Mutating a minibinder against a MaoC-like domain

Target, a MaoC-like domain-containing protein from Alphaproteobacteria: MSAPSGQSEGCVMADRSNHYALPDNLDLGQLQTTPEMTERYAALTDDYNPIHVDADFASKTAFGAPIIHGTMGLNLLVDALETTFGESFPELRIDVRFIRPVRVGSTIRARGRLADSNDRRYEIFVETETGDRAVEGTCSLGPPAPTSARDSAKGNNPEDHS

Starting binder, 80 residues: MNVMLRLKLEIPPEPEGARTSLEEARRRAIEAMRKIGEALNRILEPLARGERKEEELKVTIIIPKEPGFNVGRFFLDQIR

Structure prediction before any mutation:
């Protein structure tokens, strides 16, 4: 079964580049959403659907108020995962489902839980401050980067027995 | 009833750190988020009208190997 090679915090990645202890839980940040943000996001993506940017229109829909662009939650996940893992794990695969809209003004929070340390796979999700889950999925970390590959323009020398 | 869409966002490593290459990475990121947003809006329109559907959109993202461009950060920096 899994060996208890879970060394405590002192040995996690920081000390030895070839020894990776994956944290069980990830705090992947948060974003307090505002109408100004959805206006800027609409301009950036050319997505002016009135459910996002027109309060009068949105108030008459089943949502009752404007909702954020769903990809804002995805951007929060991607930012945090790339920041957390991108140097040590150059290949990240993120698979998500968008399951529930979020009202503008809500704070969204991104979190992760280690699901399978052997596959280096996390469950990830975005939820509102009330716990309503808007986005969920997985992040798989590919093979870790070798330390010398990060620094080495010289790694193309075939006589490397030295 | 159940709609499953798969989209893949992939920004390949750039050969150089040229300014043009970064602009291309930004353009591709915007295009990808726009395509996801269009798919989401198609799901959201019936829901806005009060129609109850069990629909979801699935997205696969492959993060580029080059560490110089963080797609999520790019979008968040524009709106914060």
């Amino acid at each position: 079964m899994s060996a208890p090679s879970g060394q405590s915090e002192g040995c996690v990645m920081a000390d030895r580049s070839n020894h990776y202890a994956l944290p069980d839980n990830l705090d992947l940040g948060q974003l307090q959403t505002t109408p100004e943000m959805t206006e800027r996001y609409a301009a950036l993506t050319d997505d002016y659907n009135p459910i996002h940017v027109d309060a009068d229109f949105a108030s008459k829909t089943a949502f009752g108020a404007p909702i954020i662009h769903g990809t804002m939650g995805l951007n929060l996940l991607v930012d945090a995962l790339e920041t957390t893992f991108g140097e040590s794990f150059p290949e990240l695969r993120i698979d998500v489902r968008f399951i529930r809209p979020v009202r503008v003004g809500s704070t969204i929070r991104a979190r992760g839980r280690l699901a399978d340390s052997n596959d280096r796979r996390y469950e990830i999700f975005v939820e509102t401050e009330t716990g309503d889950r808007a986005v969920e999925g997985t992040c798989s970390l590919g093979p870790p980067a070798p330390t010398s590959a990060r620094d080495s323009a010289k790694g193309n020398n075939p006589e490397d027995h030295s | 009833m159940n709609v499953m869409l798969r989209l893949k966002l992939e920004i390949p490593p750039e050969p150089e750190g040229a300014r043009t290459s970064l602009e291309e990475a930004r353009r591709r990121a915007i295009e990808a988020m726009r395509k996801i947003g269009e798919a989401l809006n198609r799901i959201l329109e019936p829901l806005a009208r009060g129609e109850r559907k069990e629909e979801e959109l699935k997205v696969t993202i492959i993060i580029p190997k080059e560490p110089g461009f963080n797609v999520g950060r790019f979008f968040l920096d524009q709106i914060r």

In the starting complex, the binder's second strand paired with the target's strand edge from Leu92 to Phe98. Its first helix lay across target Thr71, Leu74 and the loops bearing Asp47 and Phe63, while its second helix met target Arg40, Tyr41, Leu44 and Asp79. All structures and binding changes here were predicted by computation, and none was observed experimentally. Each variant was built on the best design so far, the incumbent, and compared with it.

The first variant combined M33Y and G50V. Binder Met33, in the first helix, rested against target Thr71 and Leu74, and loop residue Gly50 grazed target Ala62. Binding-wise, the variant was predicted to be impaired. Tyr33 kept the methionine's partners and hydrogen-bonded to target Asn75, but Val50 made no lasting contact, and binder Leu44 lost target Phe63. Burying a hydroxyl or stiffening a glycine loop could each have been costly. The starting design stayed.

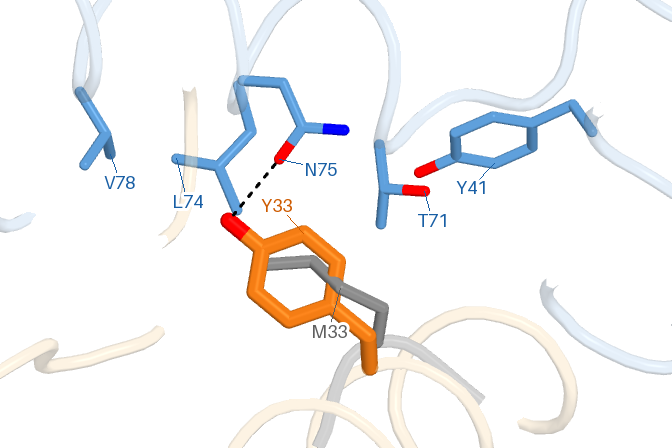
M33Y beside target Thr71, Leu74 and Asn75, with the old side chain gray, the new one orange and the target's residues blue. Throughout, dashed lines are the polar contacts of just the one model drawn; a bond that most other predictions lack is treated as absent in the text.

K58N changed a lysine in the binder's second strand that leaned on target Arg97. Its predicted affinity seemed about the same as the incumbent's. Asn58 only brushed target Val96 and Arg97, suggesting that the lysine's contact had been worth little.

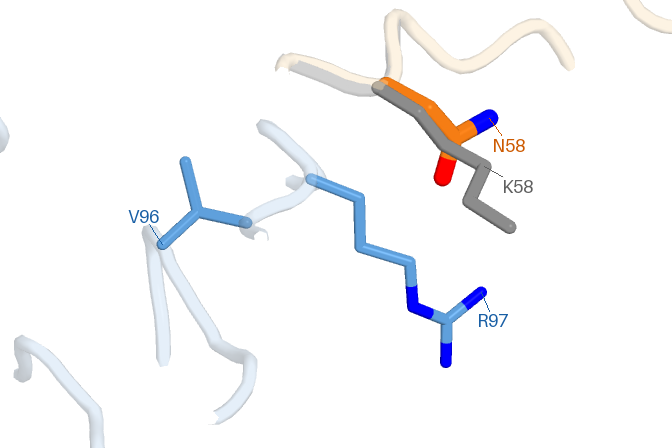
K58N with target Val96 and Arg97.

Next came L44E with N70R. Binder Leu44, in the first helix, touched target Ile51, Phe63 and Ile67, while loop residue Asn70 hydrogen-bonded to target Asp79 and lay against Glu82. Predicted affinity increased. Arg70 formed a salt bridge with target Asp79, stayed against Glu82 and hydrogen-bonded to Thr83. Glu44 kept only target Ile51, and binder Lys53 gained hydrogen bonds to the backbone of target Phe98 and Ile99. A long cation plausibly suited the acidic patch, though neither mutation was tested alone. Both were carried forward.

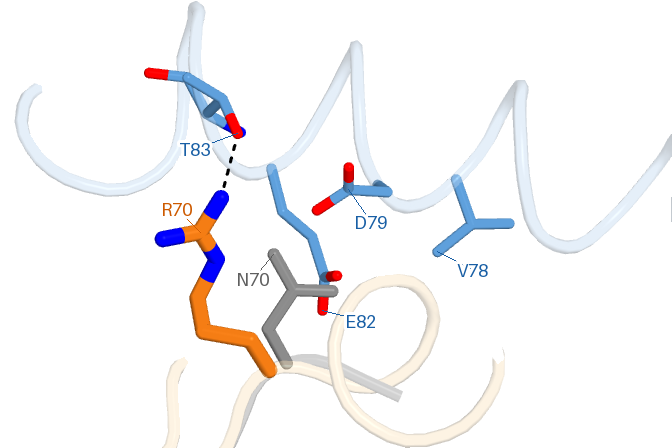
N70R with target Asp79, Glu82 and Thr83.

I30T and K58V altered binder Ile30, which met target Leu44 from the first helix, and Lys58, beside target Arg97. I'd call the pair neutral for predicted binding. Thr30 hardly reached the leucine, while Val58 maintained contact with the arginine. Position 58 again appeared not to need its charge.

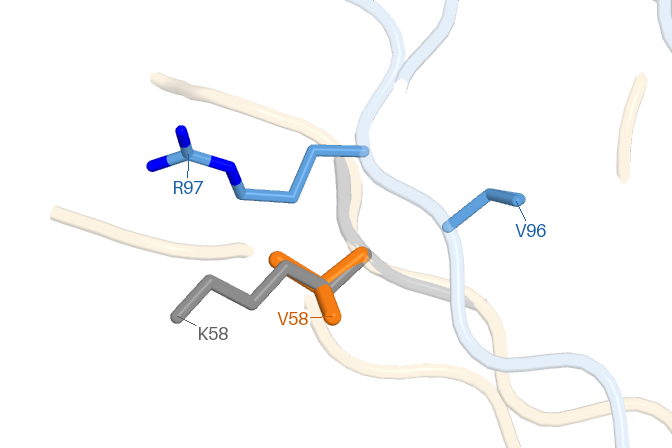
K58V with target Val96 and Arg97.

N41D replaced a first-helix asparagine that hydrogen-bonded to target Asp47 and His52 and touched Asn49. In the model, this variant bound about as well as the incumbent. Asp41 retained target His52 and Asn49 but put a negative charge near Asp47. The contacts did not explain why that carried no evident cost.

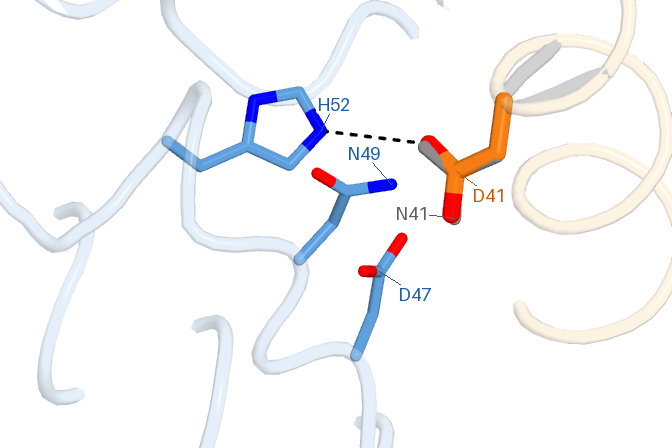
N41D among target Asp47, Asn49 and His52.

E56D and Q78F were made together. Binder Glu56, in the second strand, formed a salt bridge with target Arg97, and Gln78, in the second helix, touched target Leu44. The computed verdict was neutral. The shorter Asp56 preserved the bridge, and Phe78 reached target Arg40 as well as Leu44. The added nonpolar surface apparently offered little, unless the mutations offset each other.

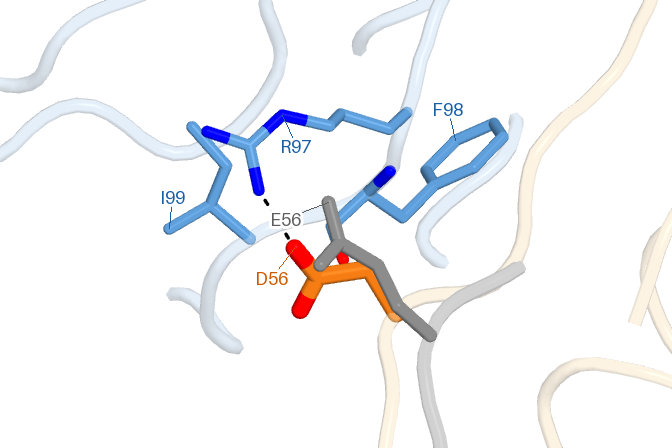
E56D with target Arg97, Phe98 and Ile99.

N2P changed a residue near the binder's amino terminus that had no persistent target contact. Predicted binding was essentially unchanged. Pro2 also stayed clear of the target, which probably explained the indifference, although contacts were reshuffled around binder Lys65.

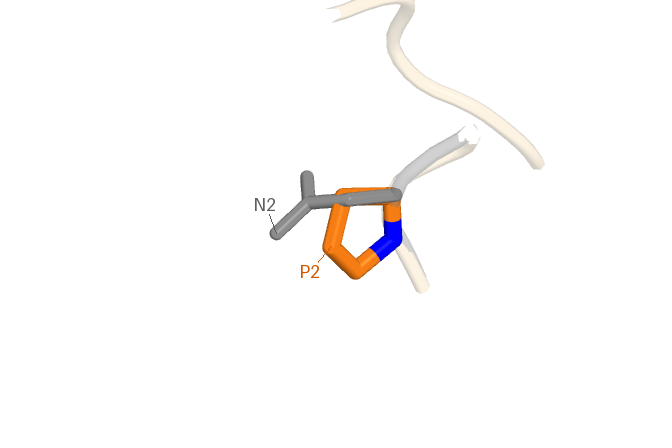
N2P, with no target residue near enough to draw.

M33F returned to the binder methionine lying against target Thr71 and Leu74. The modelled affinity appeared level with the incumbent's. Phe33 kept both partners and added target Asn75. An aromatic ring therefore seemed to fit, pointing to the tyrosine hydroxyl or G50V as the earlier liability, although the incumbent had changed in between.

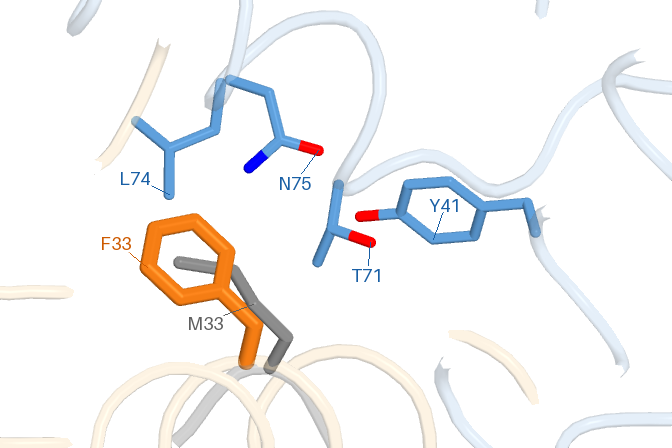
M33F with target Tyr41, Thr71, Leu74 and Asn75.

I61V shortened a second-strand residue whose side chain touched target Leu74 and whose backbone paired with target Ile94. Predicted affinity roughly matched the incumbent's. Val61 lost the leucine but preserved the pairing, so the backbone may have mattered more here than the extra carbon.

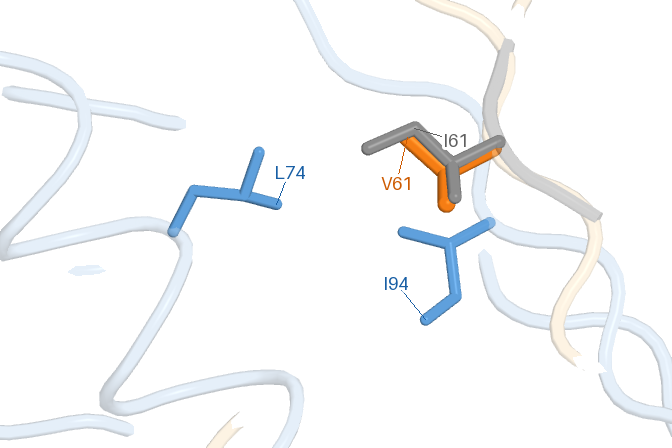
I61V with target Leu74 and Ile94.

P64V replaced a binder loop proline that skimmed target Pro90 and Glu91. I'd call its predicted effect neutral. Val64 settled against Glu91, while neighboring binder Lys65 gained target Glu82 but lost Pro90 and a salt bridge to Glu87. These exchanges may have cancelled.

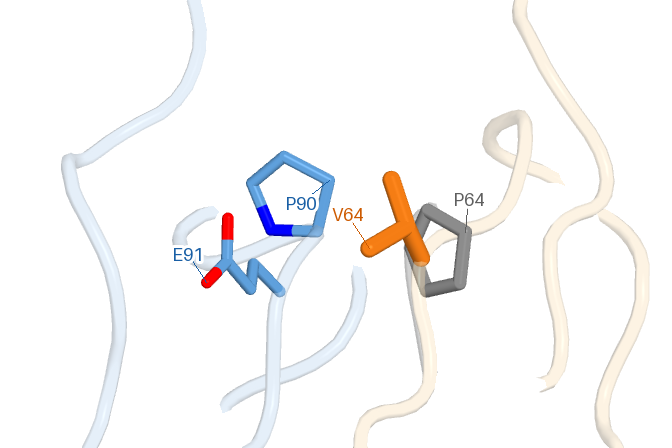
P64V with target Pro90 and Glu91.

A48M was paired with L76A. Binder Ala48, in the first helix, touched target Thr61 and Phe63 and made a backbone hydrogen bond with Ala62. Binder Leu76, in the second helix, met the target's Leu76 and Asp79. The variant was expected to bind about the same. Met48 extended to target Ile51 and Phe57, whereas Ala76 nearly lost contact and binder Arg70 gave up its bonds to target Asp79 and Thr83. A gain at one helix could have masked a loss at the other.

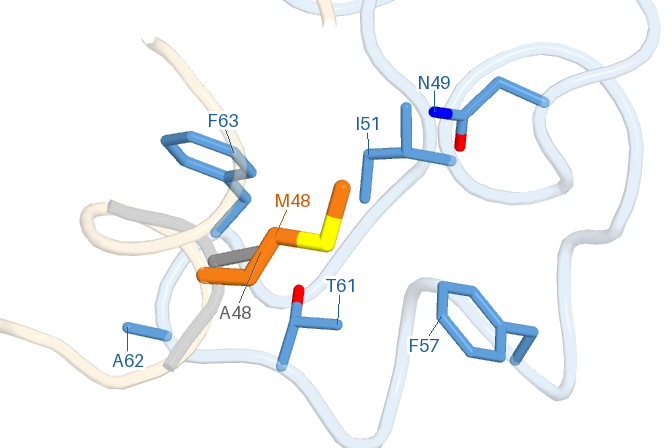
A48M with target Ile51, Phe57, Thr61, Ala62 and Phe63.

P12I changed a proline in the binder's first strand that had no stable contact with the target. The computed verdict was a gain, and this became the incumbent. Ile12 lay against target Glu91, but the pose also shifted. The first strand now took the second strand's place along the target edge, with binder Met4 and Leu5 pairing with target Phe98, Leu7 with Val96, Leu9 with Ile94 and Ile11 with Leu92. Proline lacks a backbone NH and interrupts strands, whereas isoleucine favors them, so the new pairing may have mattered more than Ile12's own contact.

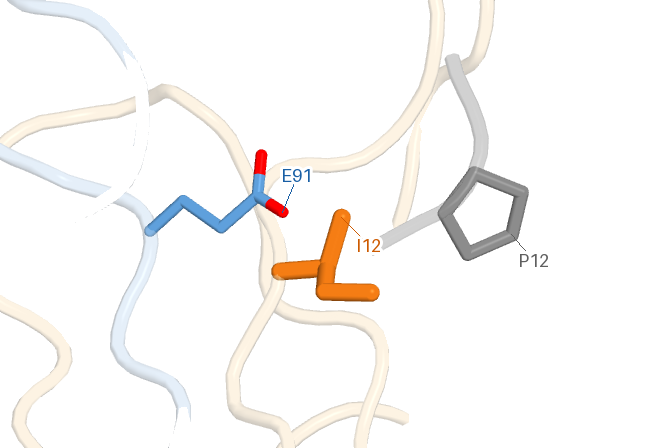
P12I near target Glu91, with the old binder laid onto the new pose.

I11L altered the adjacent binder residue, which touched target Val78 and paired with the backbone of Leu92. Predicted binding stayed about level. Leu11 kept the pairing and traded Val78 for side-chain contacts with target Glu82 and Leu92. Either aliphatic shape seemed adequate.

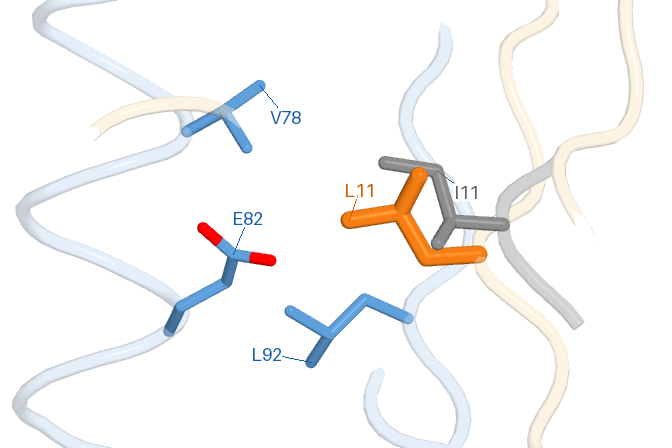
I11L with target Val78, Glu82 and Leu92.

F75L and I79P both fell in the binder's second helix. Phe75 sat against target Tyr41, Leu44 and Asn75, and Ile79 met target Met37, Arg40 and Tyr41, its backbone hydrogen-bonding to Arg40. The modelled affinity was lower than the incumbent's. Leu75 no longer reached Tyr41, Pro79 held no contact, and binder Arg80 lost target Gln30 and Leu31. Reduced hydrophobic cover and a proline-distorted helix end were both plausible causes. The pair was dropped.

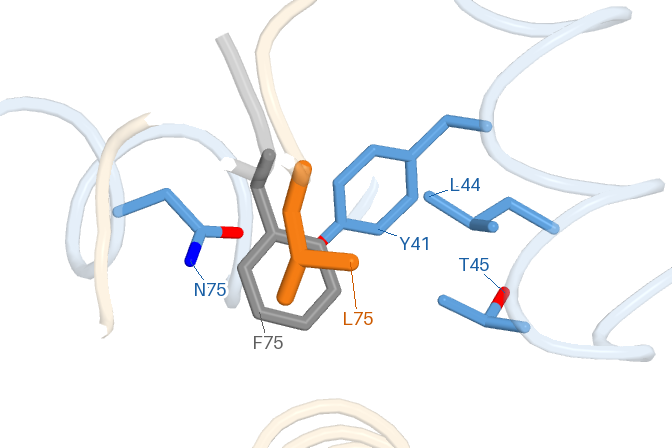
F75L with target Tyr41, Leu44 and Asn75.

N41Q lengthened the binder asparagine, which in this pose hydrogen-bonded to target Asp47 and Asn49. Predicted affinity was on a par with the incumbent's. Gln41 still touched Asn49 but lost the hydrogen bonds. Together with N41D, this suggested that the exact polar pairing was dispensable.

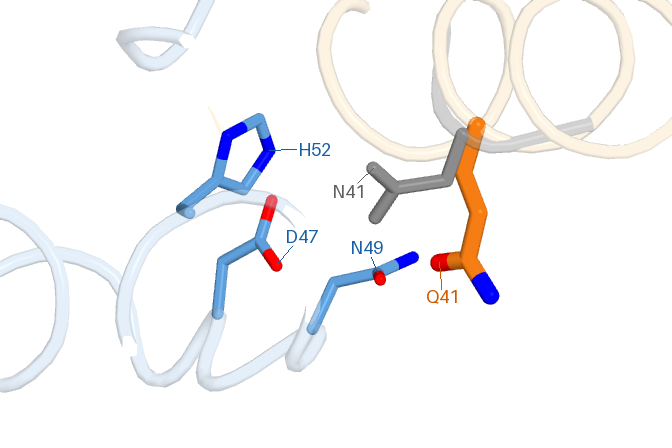
N41Q with target Asp47, Asn49 and His52.

E10K and F75R changed binder Glu10, a first-strand residue in faint contact with target Leu92 and Arg93, and Phe75, set against target Tyr41, Leu44 and Asn75. I'd call this a heavy loser for predicted binding. Lys10 made no lasting contact, and Arg75 left the phenylalanine's site for a salt bridge with target Asp79. The pose moved, and binder Val3 and Met4 lost target Arg97 and Phe98. Losing the ring was a likely contributor, as with F75L, but the charge reversal on the pairing strand could also have hurt. Neither mutation was kept.

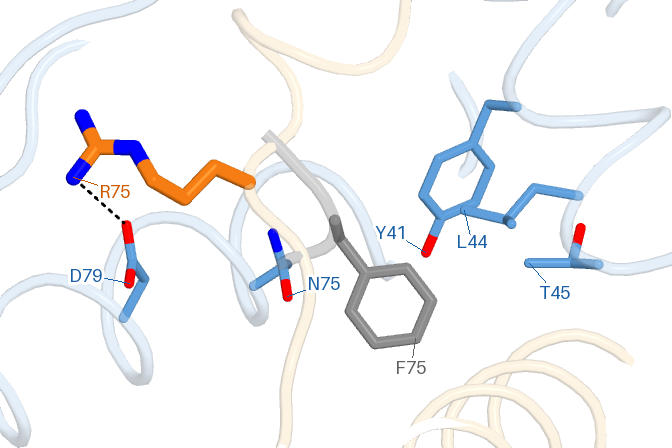
F75R with target Tyr41, Leu44, Asn75 and Asp79.

R73V and R80E replaced two binder arginines. Arg73, in the second helix, formed a salt bridge with target Asp79, and the terminal Arg80 touched target Leu31 and hydrogen-bonded with Gln30 and Arg40. The variant was predicted to bind far worse. Neither new residue held onto the target, the pose shifted, and binder Met4 lost its pairing with target Phe98. Removing positive charge probably loosened this end of the interface, though the two contributions could not be separated. The incumbent stayed.

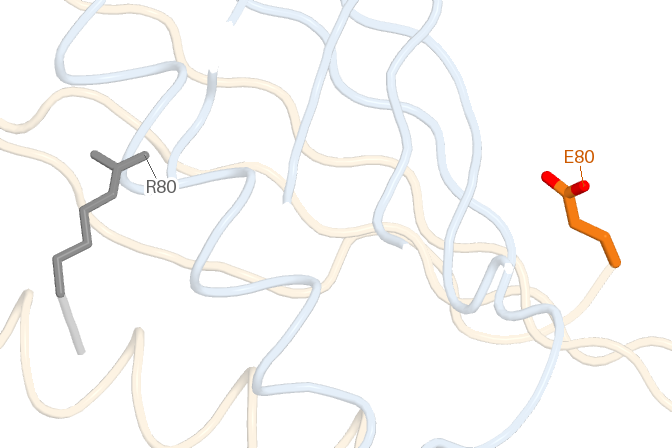
R80E, with the old binder laid onto the new pose and no target residue near enough to draw.

The best design carried P12I, L44E and N70R. It was predicted to bind far better than the start, with a confidently modelled interface.

Final binder: MNVMLRLKLEIIPEPEGARTSLEEARRRAIEAMRKIGEALNRIEEPLARGERKEEELKVTIIIPKEPGFRVGRFFLDQIR

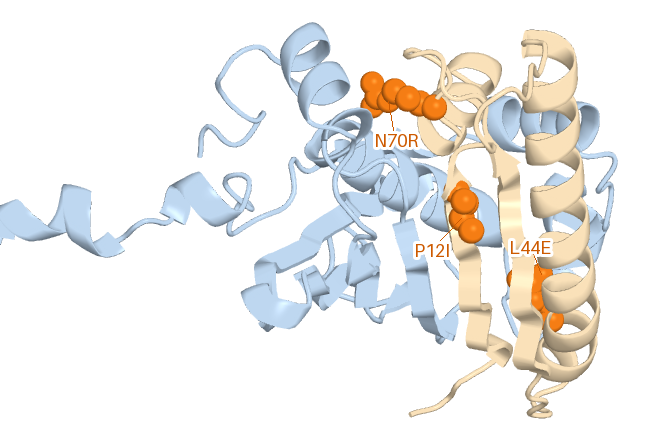
The whole final complex, with the target pale blue, the binder pale orange and side chains that differ from the start as orange spheres.

Overall, the predictions favored an uninterrupted binder strand paired with target Leu92 to Phe98, with hydrophobic Met4, Leu5, Leu7, Leu9 and Ile11 covering the surface around target Phe98, Leu74 and Val78, and isoleucine over proline at binder position 12. The first helix supplied nonpolar Met33, Ile36 and Leu40 to target Gly70, Thr71, Leu74 and Phe98. Phenylalanine was tolerated at binder position 33, as was aspartate or glutamine at 41.

At the second helix, the predictions favored bulky hydrophobic Phe75 and Ile79 against target Tyr41 and its neighbors, arginines at binder positions 70 and 73 facing target Glu82 and Asp79, and Arg80 near target Gln30 and Leu31. They argued against shrinking or charging binder position 75, putting proline at 79, stripping the arginines at 73 and 80, or combining Tyr33 with Val50. Each of those warnings, like the preference for Arg70, rested on paired mutations. Extra contacts alone seldom improved predicted binding.